# Refining an antibody Fv against glucose-1-phosphate thymidylyltransferase

The starting design is an antibody Fv, a pair of heavy-chain and light-chain variable domains totalling 227 residues. Its target is glucose-1-phosphate thymidylyltransferase from Nitrososphaerota, possibly just one domain of it, and at the outset the Fv has no well-defined place on that surface. All structures and outcomes here are computed rather than measured, so treat them as plausible but untested predictions.

Target sequence: MKTGSKIEGPVIIGDNCLIDSETYVGPNTSIGENSKLSKCNVANSIIMSNCVIDCHLNIRDSIISFNSQINSKKSDSESKLFLLGEGTKISL

Starting design: VH: EVQLVESGGGLVQPGGSLRLSCAASGFTLDDGYMHWVRQAPGKGLEWVAGIDLEDGDTYYADSVKGRFTISADTSKNTAYLQMNSLRAEDTAVYYCARGSPDDGNTLEYWGQGTLVTVSS VL: DIQMTQSPSSLSASVGDRVTITCRASQDIVPKLAWYQQKPGKAPKLLISWADELESGVPSRFSGSGSGTDFTLTISSLQPEDFATYYCQQHLTYVLTFGQGTKVEIK

Predicted starting complex, target first:
């Protein structure tokens, strides 16, 4: 069944997460509870609780700390909004 | 039943302009993605342009950037490709295509194509 | 832009043969790869998305595999109606790119 997303394990996904359209979650990735991922590709990364990633990005080898928010700006595909929690380390 | 019908192709001189239309039926052009893909005679597929109908963002292949404009008119349920400063290498069959609901960059529905010939 | 390279450019095979077509991306596209079939005089038809997910109505003899940069399309038992040109296309970015195509001819 096609759901607009693809998950390739091993992964750990916490309670109440939304893995939404156009999203890939690859191996060795954990996603903390209450997080929402849309339009992004994430692998070999730790996404902590209460994060929102709604942005066309390939995220690998990264730690996205609690309560982080990454969004694209409308009509400007080259700039993104990053509101990052303490301890975040992003490899793009 | 989803249908896409292209029109507006024809013969045009280099430097000229042409507007292609893609009339949609069986769905509404109010969200999702529409694309134009061209194919020169005897050659492979080349993506030309795309539009995200939800926010109006547009994207272009480098070979047409600055010369072609993709747009849509929801009241007419029609997408368009405005082609300016046409060159001989723009000669191709032009297809419009609808992105799938699950991933707008996979091309689930295609029109029949319309031929554009750029020749002096 | 992400370059997509198909191999071979053409092949001939007999009915019943197993046919494999490869596609290599110039960078990691995760499994965001689609395959299309195009018969002469017709628009392309989407066969597979997400590297291995068959579209509705596509015969089960077609399969796809791969992730990252190397992808394959396999026809397990070639049929006469499979004479066509096949294209891969990455759907990772909003700037789509296709491979140059592989023409499959039936002996």
């Amino acid at each position: 069944m096609k759901t607009g997303s693809k998950i390739e394990g091993p992964v750990i996904i916490g309670d109440n997460c939304l893995i939404d359209s156009e999203t890939y979650v690859g191996p060795n990735t954990s996603i903390g509870e209450n997080s929402k991922l849309s339009k992004c590709n994430v692998a070999n990364s730790i996404i902590m609780s209460n994060c929102v990633i709604d942005c066309h990005l390939n995220i690998r080898d990264s730690i996205i700390s609690f309560n982080s928010q990454i969004n694209s700006k409308k009509s400007d595909s080259e700039s993104k909004l990053f509101l990052l929690g303490e301890g975040t380390k992003i490899s793009l | 039943e989803v249908q896409l019908v292209e029109s507006g192709g024809g013969l045009v001189q280099p430097g000229g302009s042409l507007r292609l239309s893609c009339a949609a039926s069986g769905f509404t052009l109010d969200d999702g993605y529409m694309h134009w893909v061209r194919q020169a005679p005897g050659k492979g597929l080349e993506w030309v342009a795309g539009i995200d109908l939800e926010d109006g963002d547009t994207y272009y292949a480098d070979s047409v950037k600055g010369r072609f404009t993709i747009s849509a008119d929801t009241s007419k349920n029609t997408a368009y490709l405005q082609m300016n400063s046409l060159r001989a290498e723009d000669t191709a069959v032009y297809y419009c295509a609808r992105g799938s609901p699950d991933d707008g960059n996979t091309l689930e529905y295609w029109g029949q194509g319309t031929l554009v010939t750029v020749s002096s | 832009d992400i370059q997509m390279t198909q191999s071979p450019s053409s092949l001939s095979a007999s009915v019943g043969d197993r046919v494999t077509i490869t596609c290599r991306a110039s960078q990691d596209i995760v499994p965001k790869l689609a395959w299309y079939q195009q018969k002469p005089g017709k628009a392309p038809k989407l066969l597979i998305s997400w590297a291995d997910e068959l579209e509705s109505g596509v015969p089960s003899r077609f399969s796809g595999s791969g992730s990252g940069t190397d992808f394959t399309l396999t026809i397990s038992s070639l049929q006469p109606e499979d004479f066509a040109t096949y294209y891969c296309q990455q759907h990772l970015t909003y700037v789509l790119t296709f491979g140059q195509g592989t023409k499959v001819e039936i002996k």

Residues are numbered sequentially along each chain, without an antibody numbering scheme. Each round makes substitutions in the running best, initially the starting design, and only an improvement is carried forward.

## Round 1: heavy-chain Y33I

The heavy-chain Y33I variant looks, in prediction, like a worse binder than the starting design. An aromatic ring and its hydroxyl in CDR-H1 give way to a smaller, branched side chain. Neither design docks reliably, so contacts cannot explain the decline. Tyrosine stays.

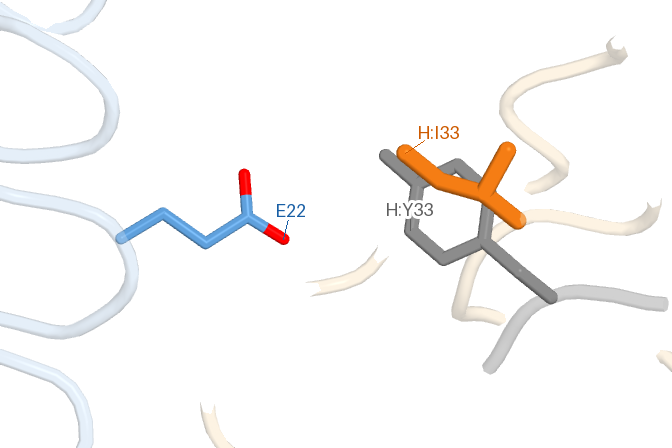
Heavy-chain Y33I near target E22, with the old side chain in gray, the new one in orange and the target in blue. The close-ups each come from a single predicted structure, whose polar contacts are dashed; a bond that most other predictions lack is treated as absent in the text.

## Round 2: heavy-chain Y33R + G104R, light-chain P31R

If the binder undergoes heavy-chain Y33R + G104R and light-chain P31R, its complex with the target is expected to form less readily. Its placement remains uncertain. The arginines add bulk and positive charge to three loops at once, so no single culprit can be named, and all are dropped.

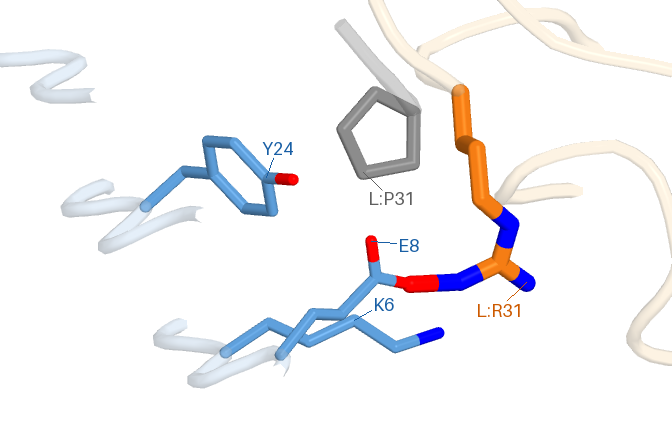
Light-chain P31R with target K6, E8 and Y24.

## Round 3: heavy-chain Y59Q + D103S, light-chain K32S

When you put heavy-chain Y59Q + D103S and light-chain K32S into the binder, predicted affinity falls. A ring, an acid and a base all become neutral polar groups, but there is no dependable structure to show which matters. The starting design stands.

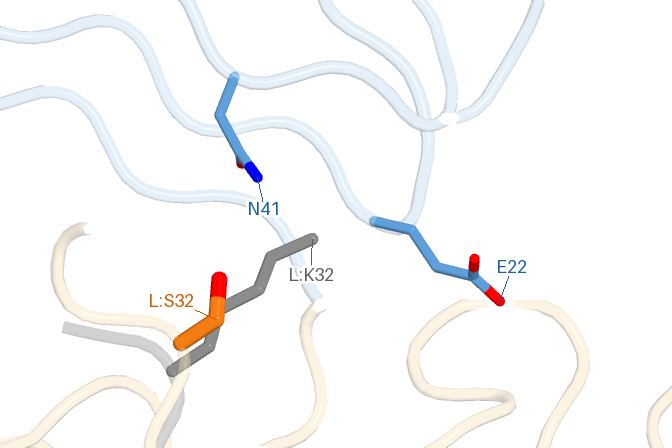
Light-chain K32S with target E22 and N41.

## Round 4: light-chain D28R + D52E

Light-chain D28R + D52E is a predicted loss for binding. One substitution reverses a charge in CDR-L1, while the other lengthens an acid in CDR-L2. The docking stays unresolved, leaving the cause open, and neither is kept.

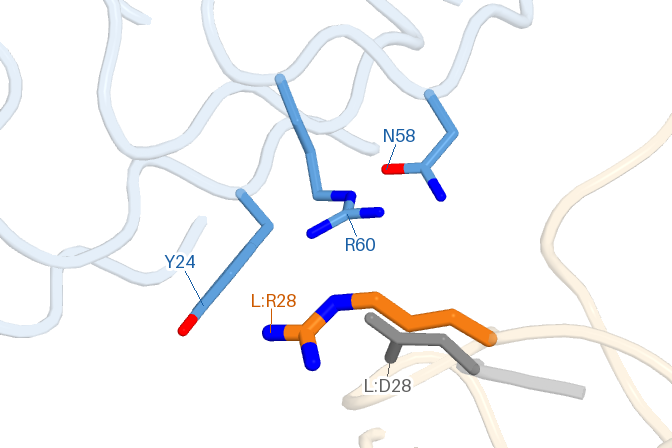
Light-chain D28R with target Y24, N58 and R60.

## Round 5: light-chain L92F + T93S

As modelled, the light-chain L92F + T93S variant looks like a better binder than the running best. The Fv now settles into a definite position. In CDR-L3, F92 rests against target N58 and hydrogen-bonds through its backbone to target H56, which light-chain S93 just brushes. A broader ring or a smaller neighbour may help seat the loop. The pair is carried forward together.

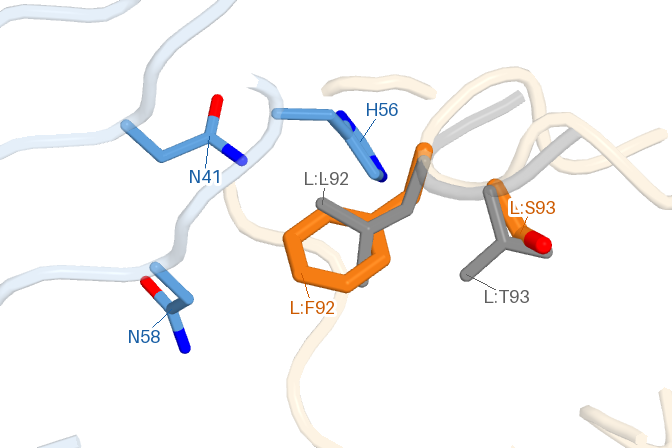
Light-chain L92F + T93S with target N41, H56 and N58.

## Round 6: heavy-chain D103N, light-chain P31N + K32H

With heavy-chain D103N and light-chain P31N + K32H, the complex is predicted to form far less readily. Beforehand, light-chain P31 lies against target K6 and Y24, and light-chain K32 hydrogen-bonds to target N41 and the backbone of target E22. Afterwards, the Fv has no clear placement.

Neutralizing heavy-chain D103 should ease its repulsion with target E22, so the light-chain changes are the likelier cause. All three are discarded.

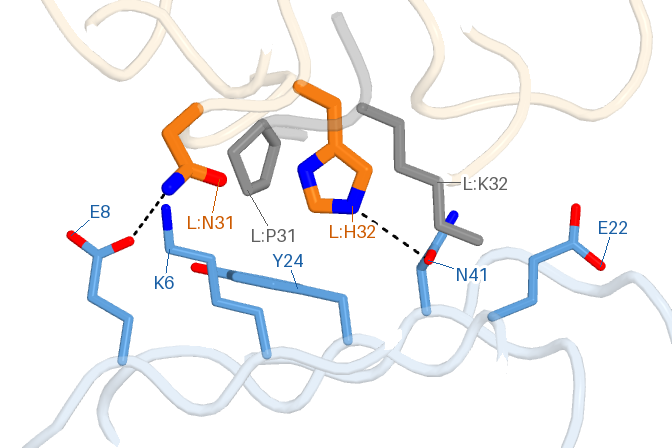
Light-chain P31N + K32H with target K6, E8, E22, Y24 and N41.

## Round 7: light-chain V30T + P31F

Put light-chain V30T + P31F into the binder and computed affinity falls steeply. Both original residues touch the ring of target Y24, whereas the variant no longer docks convincingly. Threonine brings polarity to a nonpolar contact, and phenylalanine replaces a compact, rigid residue with a bulky one. Either could spoil the fit, and neither is kept.

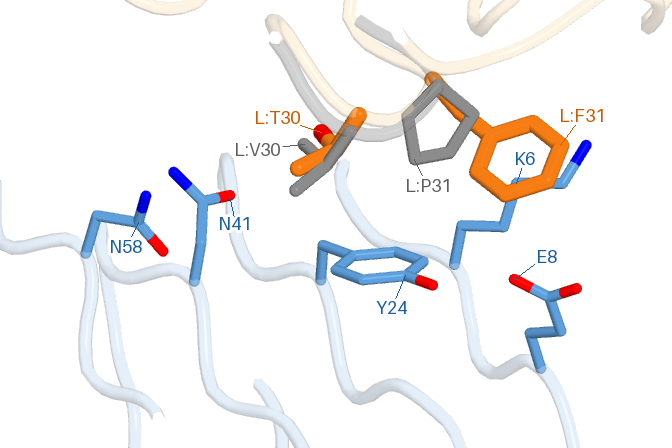
Light-chain V30T + P31F with target K6, E8, Y24, N41 and N58.

## Round 8: heavy-chain G104D, light-chain D52Y

Heavy-chain G104D with light-chain D52Y is a large loss for modelled binding. Light-chain D52 gives up its salt bridge with target K6, and a new acid appears where heavy-chain G104 grazes the acidic target E22. Both changes look electrostatically unfavorable, which may be why the binding orientation becomes uncertain. The running best is unchanged.

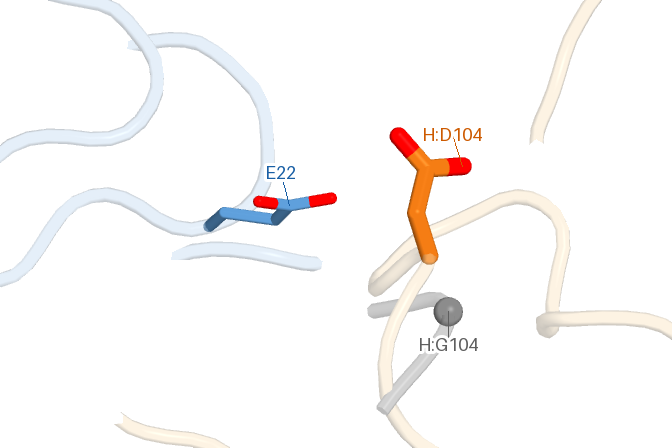
Heavy-chain G104D with target E22.

## Round 9: light-chain V30L

The light-chain V30L variant is predicted to be a worse binder than the running best. Valine sits against target Y24, but with leucine the Fv cannot be placed reliably. Since both are hydrophobic, this lone substitution suggests that size and branching matter here. Valine stays.

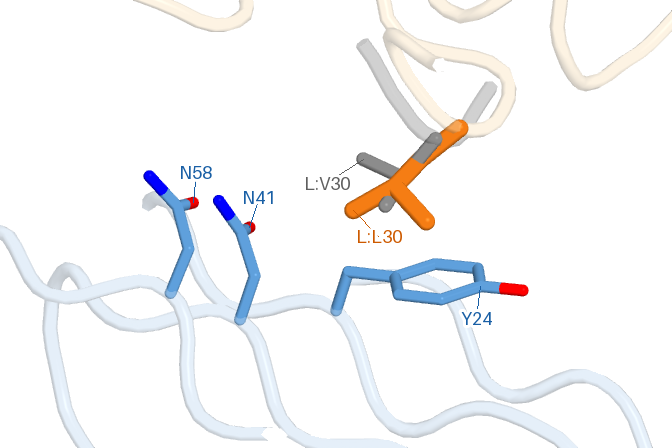
Light-chain V30L with target Y24, N41 and N58.

## Round 10: heavy-chain D103S + L107F

If the binder undergoes heavy-chain D103S + L107F, the complex is expected to form more readily. Heavy-chain D103 presses its negative charge against target E22, whereas serine removes that conflict and hydrogen-bonds to target K2. The Fv shifts: heavy-chain D52 and D55 gain salt bridges with target K39, and heavy-chain D102 pairs backbone to backbone with target G4.

Neither residue at heavy-chain 107 makes a lasting target contact, so charge relief is the simpler explanation, though it is not isolated. D103S also appears in the losing set of round 3, a reminder that companions and background matter. Both substitutions are kept.

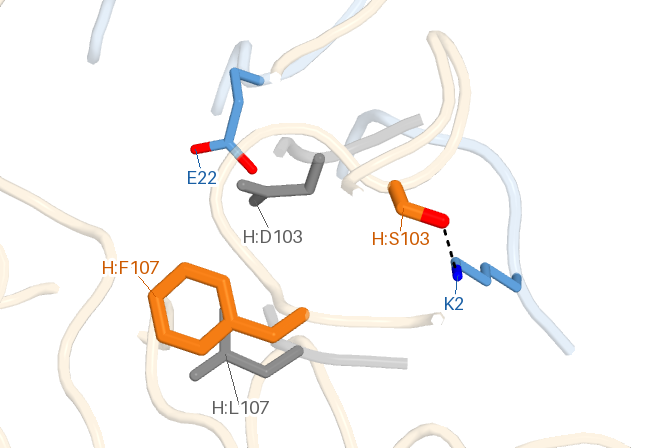
Heavy-chain D103S + L107F with target K2 and E22.

## Round 11: light-chain E55A + F92L

When you put light-chain E55A + F92L into the binder, predicted affinity holds about level. Alanine loses the glutamate's packing and salt bridge with target K2, while leucine keeps contact with target N58 but not N41. Those lost contacts appear dispensable at this stage, and the phenylalanine alone may not explain round 5. With no clear gain, light-chain E55 and F92 stay.

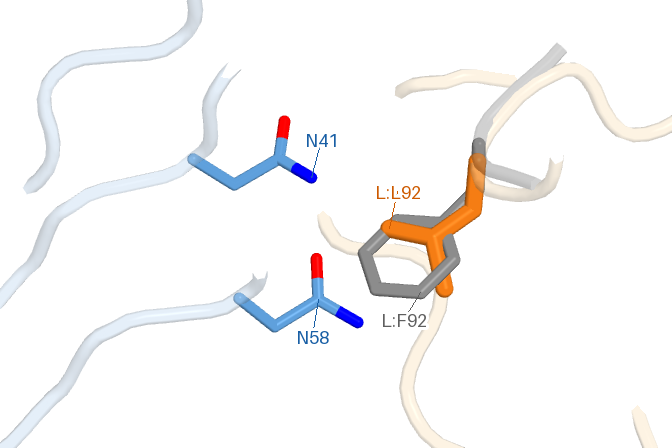
Light-chain F92L with target N41 and N58.

## Round 12: light-chain W50E + E55Y

Light-chain W50E + E55Y is a severe predicted loss for binding. Light-chain W50 spreads across target G4, S5, K6, E22 and Y24, and its backbone hydrogen-bonds to that lysine. The variant has no settled position and is rejected. Because light-chain E55 seems expendable in round 11, suspicion falls on exchanging the broad indole for an acid near target E22, although the new tyrosine may contribute.

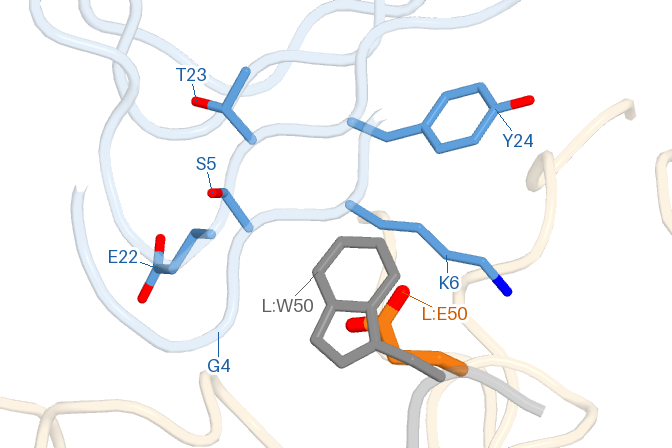
Light-chain W50E with target G4, S5, K6, E22, T23 and Y24.

## Round 13: light-chain Y94M

The light-chain Y94M variant looks like a better binder in the model. Tyrosine leans on target H56 and hydrogen-bonds to its backbone. Methionine gives up that bond but touches both target H56 and S75, perhaps because a flexible chain follows this surface better.

Elsewhere, light-chain P31 gains contact with target E8, while heavy-chain D55 loses its salt bridge with target K39 and heavy-chain N105 its backbone hydrogen bond to target E22. Methionine is carried forward despite these polar losses.

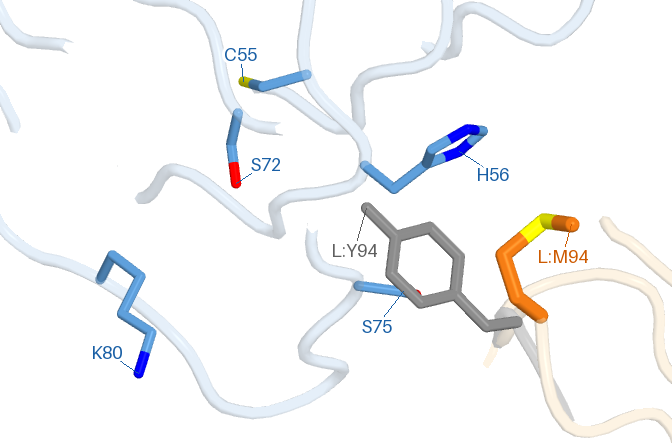
Light-chain Y94M with target C55, H56, S72, S75 and K80.

## Round 14: heavy-chain D102N + G104L

After heavy-chain D102N + G104L, the complex is predicted to form more readily. Heavy-chain 102 only skims target G4 and S21, before and after. At heavy-chain 104, however, glycine's slight touch on target E22 becomes leucine packing against target S21, E22 and K39. Charged side chains have hydrocarbon stems, and covering them plausibly supplies the gain.

Heavy-chain Y33 and Y59 also close onto target H56, and light-chain K32 onto target N41. Both substitutions join the running best.

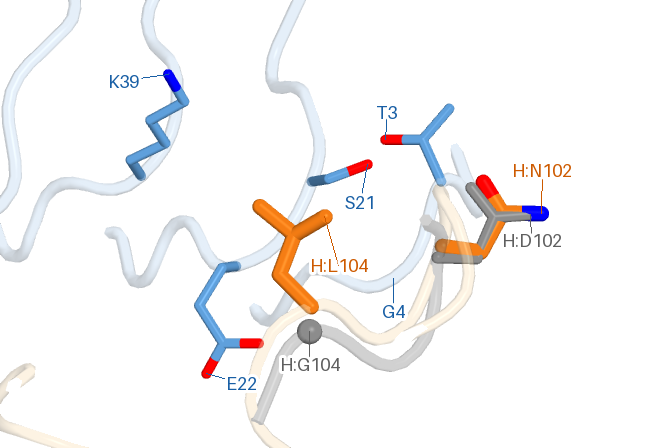
Heavy-chain D102N + G104L with target T3, G4, S21, E22 and K39.

## Round 15: heavy-chain P101D + N105L, light-chain V95P

When you introduce heavy-chain P101D + N105L and light-chain V95P, computed affinity rises. Heavy-chain L105 nestles against target E22 and H56, which asparagine hardly reaches. Heavy-chain 101 trades a backbone hydrogen bond to target S21 for faint contact with target T3 and G4, and light-chain 95 has no persistent contact either way.

Heavy-chain S103 and the backbone of heavy-chain L104 gain hydrogen bonds to target E22, and light-chain S93 meets target S77, though heavy-chain Y33 loses its packing with target H56. A snugger CDR-H3 may explain the result, but the three substitutions are tested, and kept, as a set.

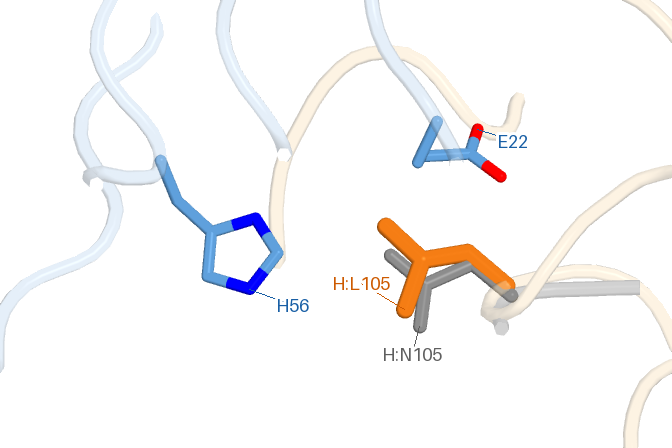
Heavy-chain N105L with target E22 and H56.

## Round 16: light-chain H91L + F92L + M94I

Light-chain H91L + F92L + M94I is a major loss for predicted binding. The Fv still docks, but light-chain L91 cannot make histidine's hydrogen bond to target E22. Light-chain L92 lets go of target N41 and N58, and light-chain I94 retains only its backbone bond to target S75.

Heavy-chain Y59 and L104 also lose packing, and new contacts with target K2 and S77 do not compensate. Since F92L is tolerated in round 11, its companions are the stronger suspects. None is kept.

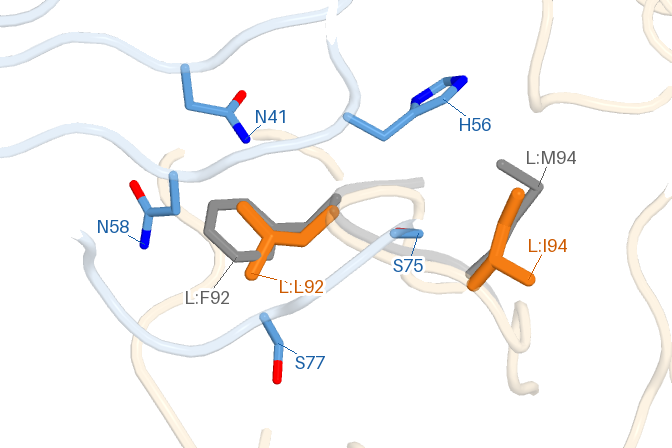
Light-chain F92L + M94I with target N41, H56, N58, S75 and S77.

## Round 17: heavy-chain Y59F + L105I, light-chain F92V

The variant with heavy-chain Y59F + L105I and light-chain F92V looks like a much worse binder in prediction. Both heavy-chain replacements preserve their packing, but F59 lacks the hydroxyl that bonds to the backbone of target K73. Light-chain V92 merely grazes target N41, where phenylalanine covers target N41, N58 and S77.

Packing against target E8 and E22 thins elsewhere, despite new hydrogen bonds to target K6 and S77. The missing hydroxyl and the short valine are both plausible causes, and the set is rejected.

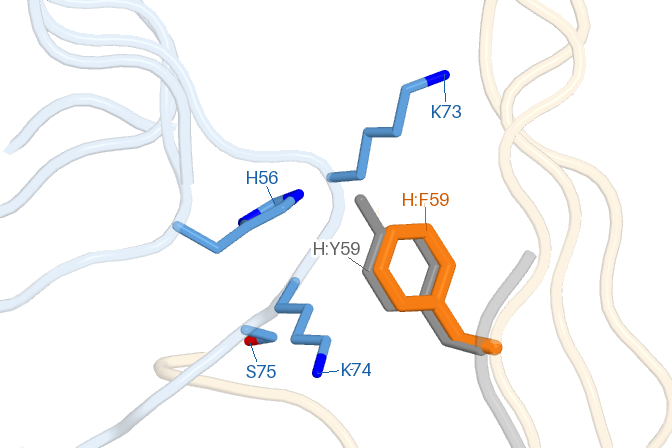
Heavy-chain Y59F with target H56, K73, K74 and S75.

## Round 18: heavy-chain N102L, light-chain W50K + M94S

If the binder undergoes heavy-chain N102L and light-chain W50K + M94S, the complex is expected to form far less readily. No trustworthy placement remains. Heavy-chain N102 has little contact to lose, so the damage more likely comes from removing the tryptophan over target S5, K6, E22 and Y24, or the methionine against target H56 and S75. The running best stands.

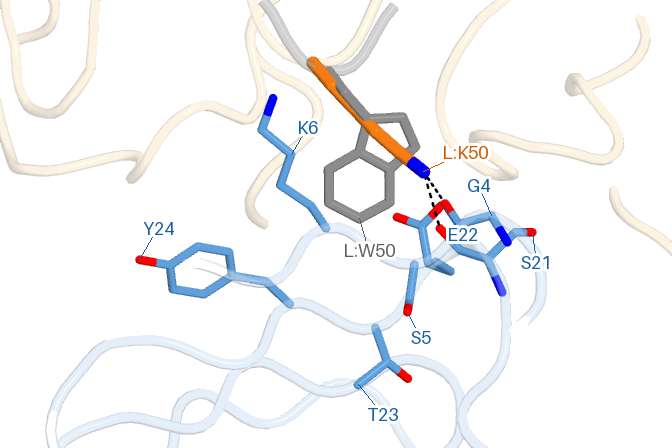
Light-chain W50K with target G4, S5, K6, S21, E22, T23 and Y24.

## The resulting design

The overall best is the design from round 15, predicted to bind far better than the start and with a well-defined interface. It carries heavy-chain P101D + D102N + D103S + G104L + N105L + L107F and light-chain L92F + T93S + Y94M + V95P.

Final design: VH: EVQLVESGGGLVQPGGSLRLSCAASGFTLDDGYMHWVRQAPGKGLEWVAGIDLEDGDTYYADSVKGRFTISADTSKNTAYLQMNSLRAEDTAVYYCARGSDNSLLTFEYWGQGTLVTVSS VL: DIQMTQSPSSLSASVGDRVTITCRASQDIVPKLAWYQQKPGKAPKLLISWADELESGVPSRFSGSGSGTDFTLTISSLQPEDFATYYCQQHFSMPLTFGQGTKVEIK

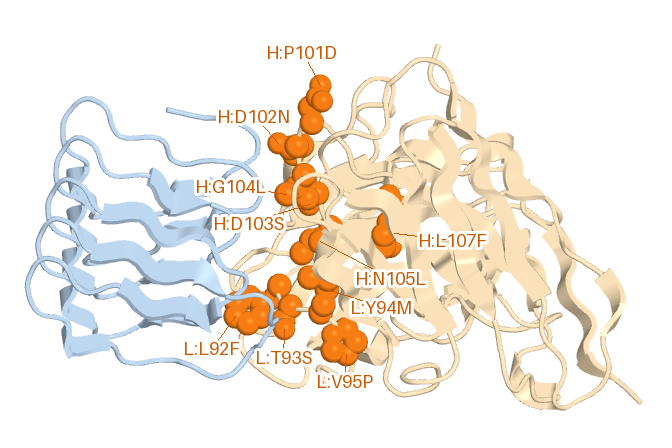
The whole final complex, with the target in pale blue, the binder in pale orange and side chains that differ from the start as orange spheres.

## What this target wants from a binder

Around target E22, the predictions favor hydrogen-bond donors backed by nonpolar packing. Light-chain K32 supplies the opposite charge, light-chain H91 and heavy-chain S103 add hydrogen bonds, and leucines at heavy-chain 104 and 105 cover the neighbouring surface.

At target K6 and Y24, they favor the broad ring of light-chain W50 beside compact light-chain V30 and P31. Acids fit where they face lysines: light-chain D52 and E53 at target K6, heavy-chain D52 at target K39, and heavy-chain D57 at target K73.

Along target H56, N58 and the K73 to S77 loop, the favored arrangement has tyrosines at heavy-chain 33 and 59, a sizeable hydrophobic residue at light-chain 92, a hydrogen-bonding serine at light-chain 93 and a flexible methionine at light-chain 94.

The predictions disfavor acids next to target E22, added bulk at light-chain 30 and 31, shrinking the main packing residues, and removing the donors at light-chain 32 and 91 or heavy-chain 59. Only the preferences at heavy-chain 33 and light-chain 30 and 94 rest on single substitutions. The others are inferred from combined changes and modelled contacts.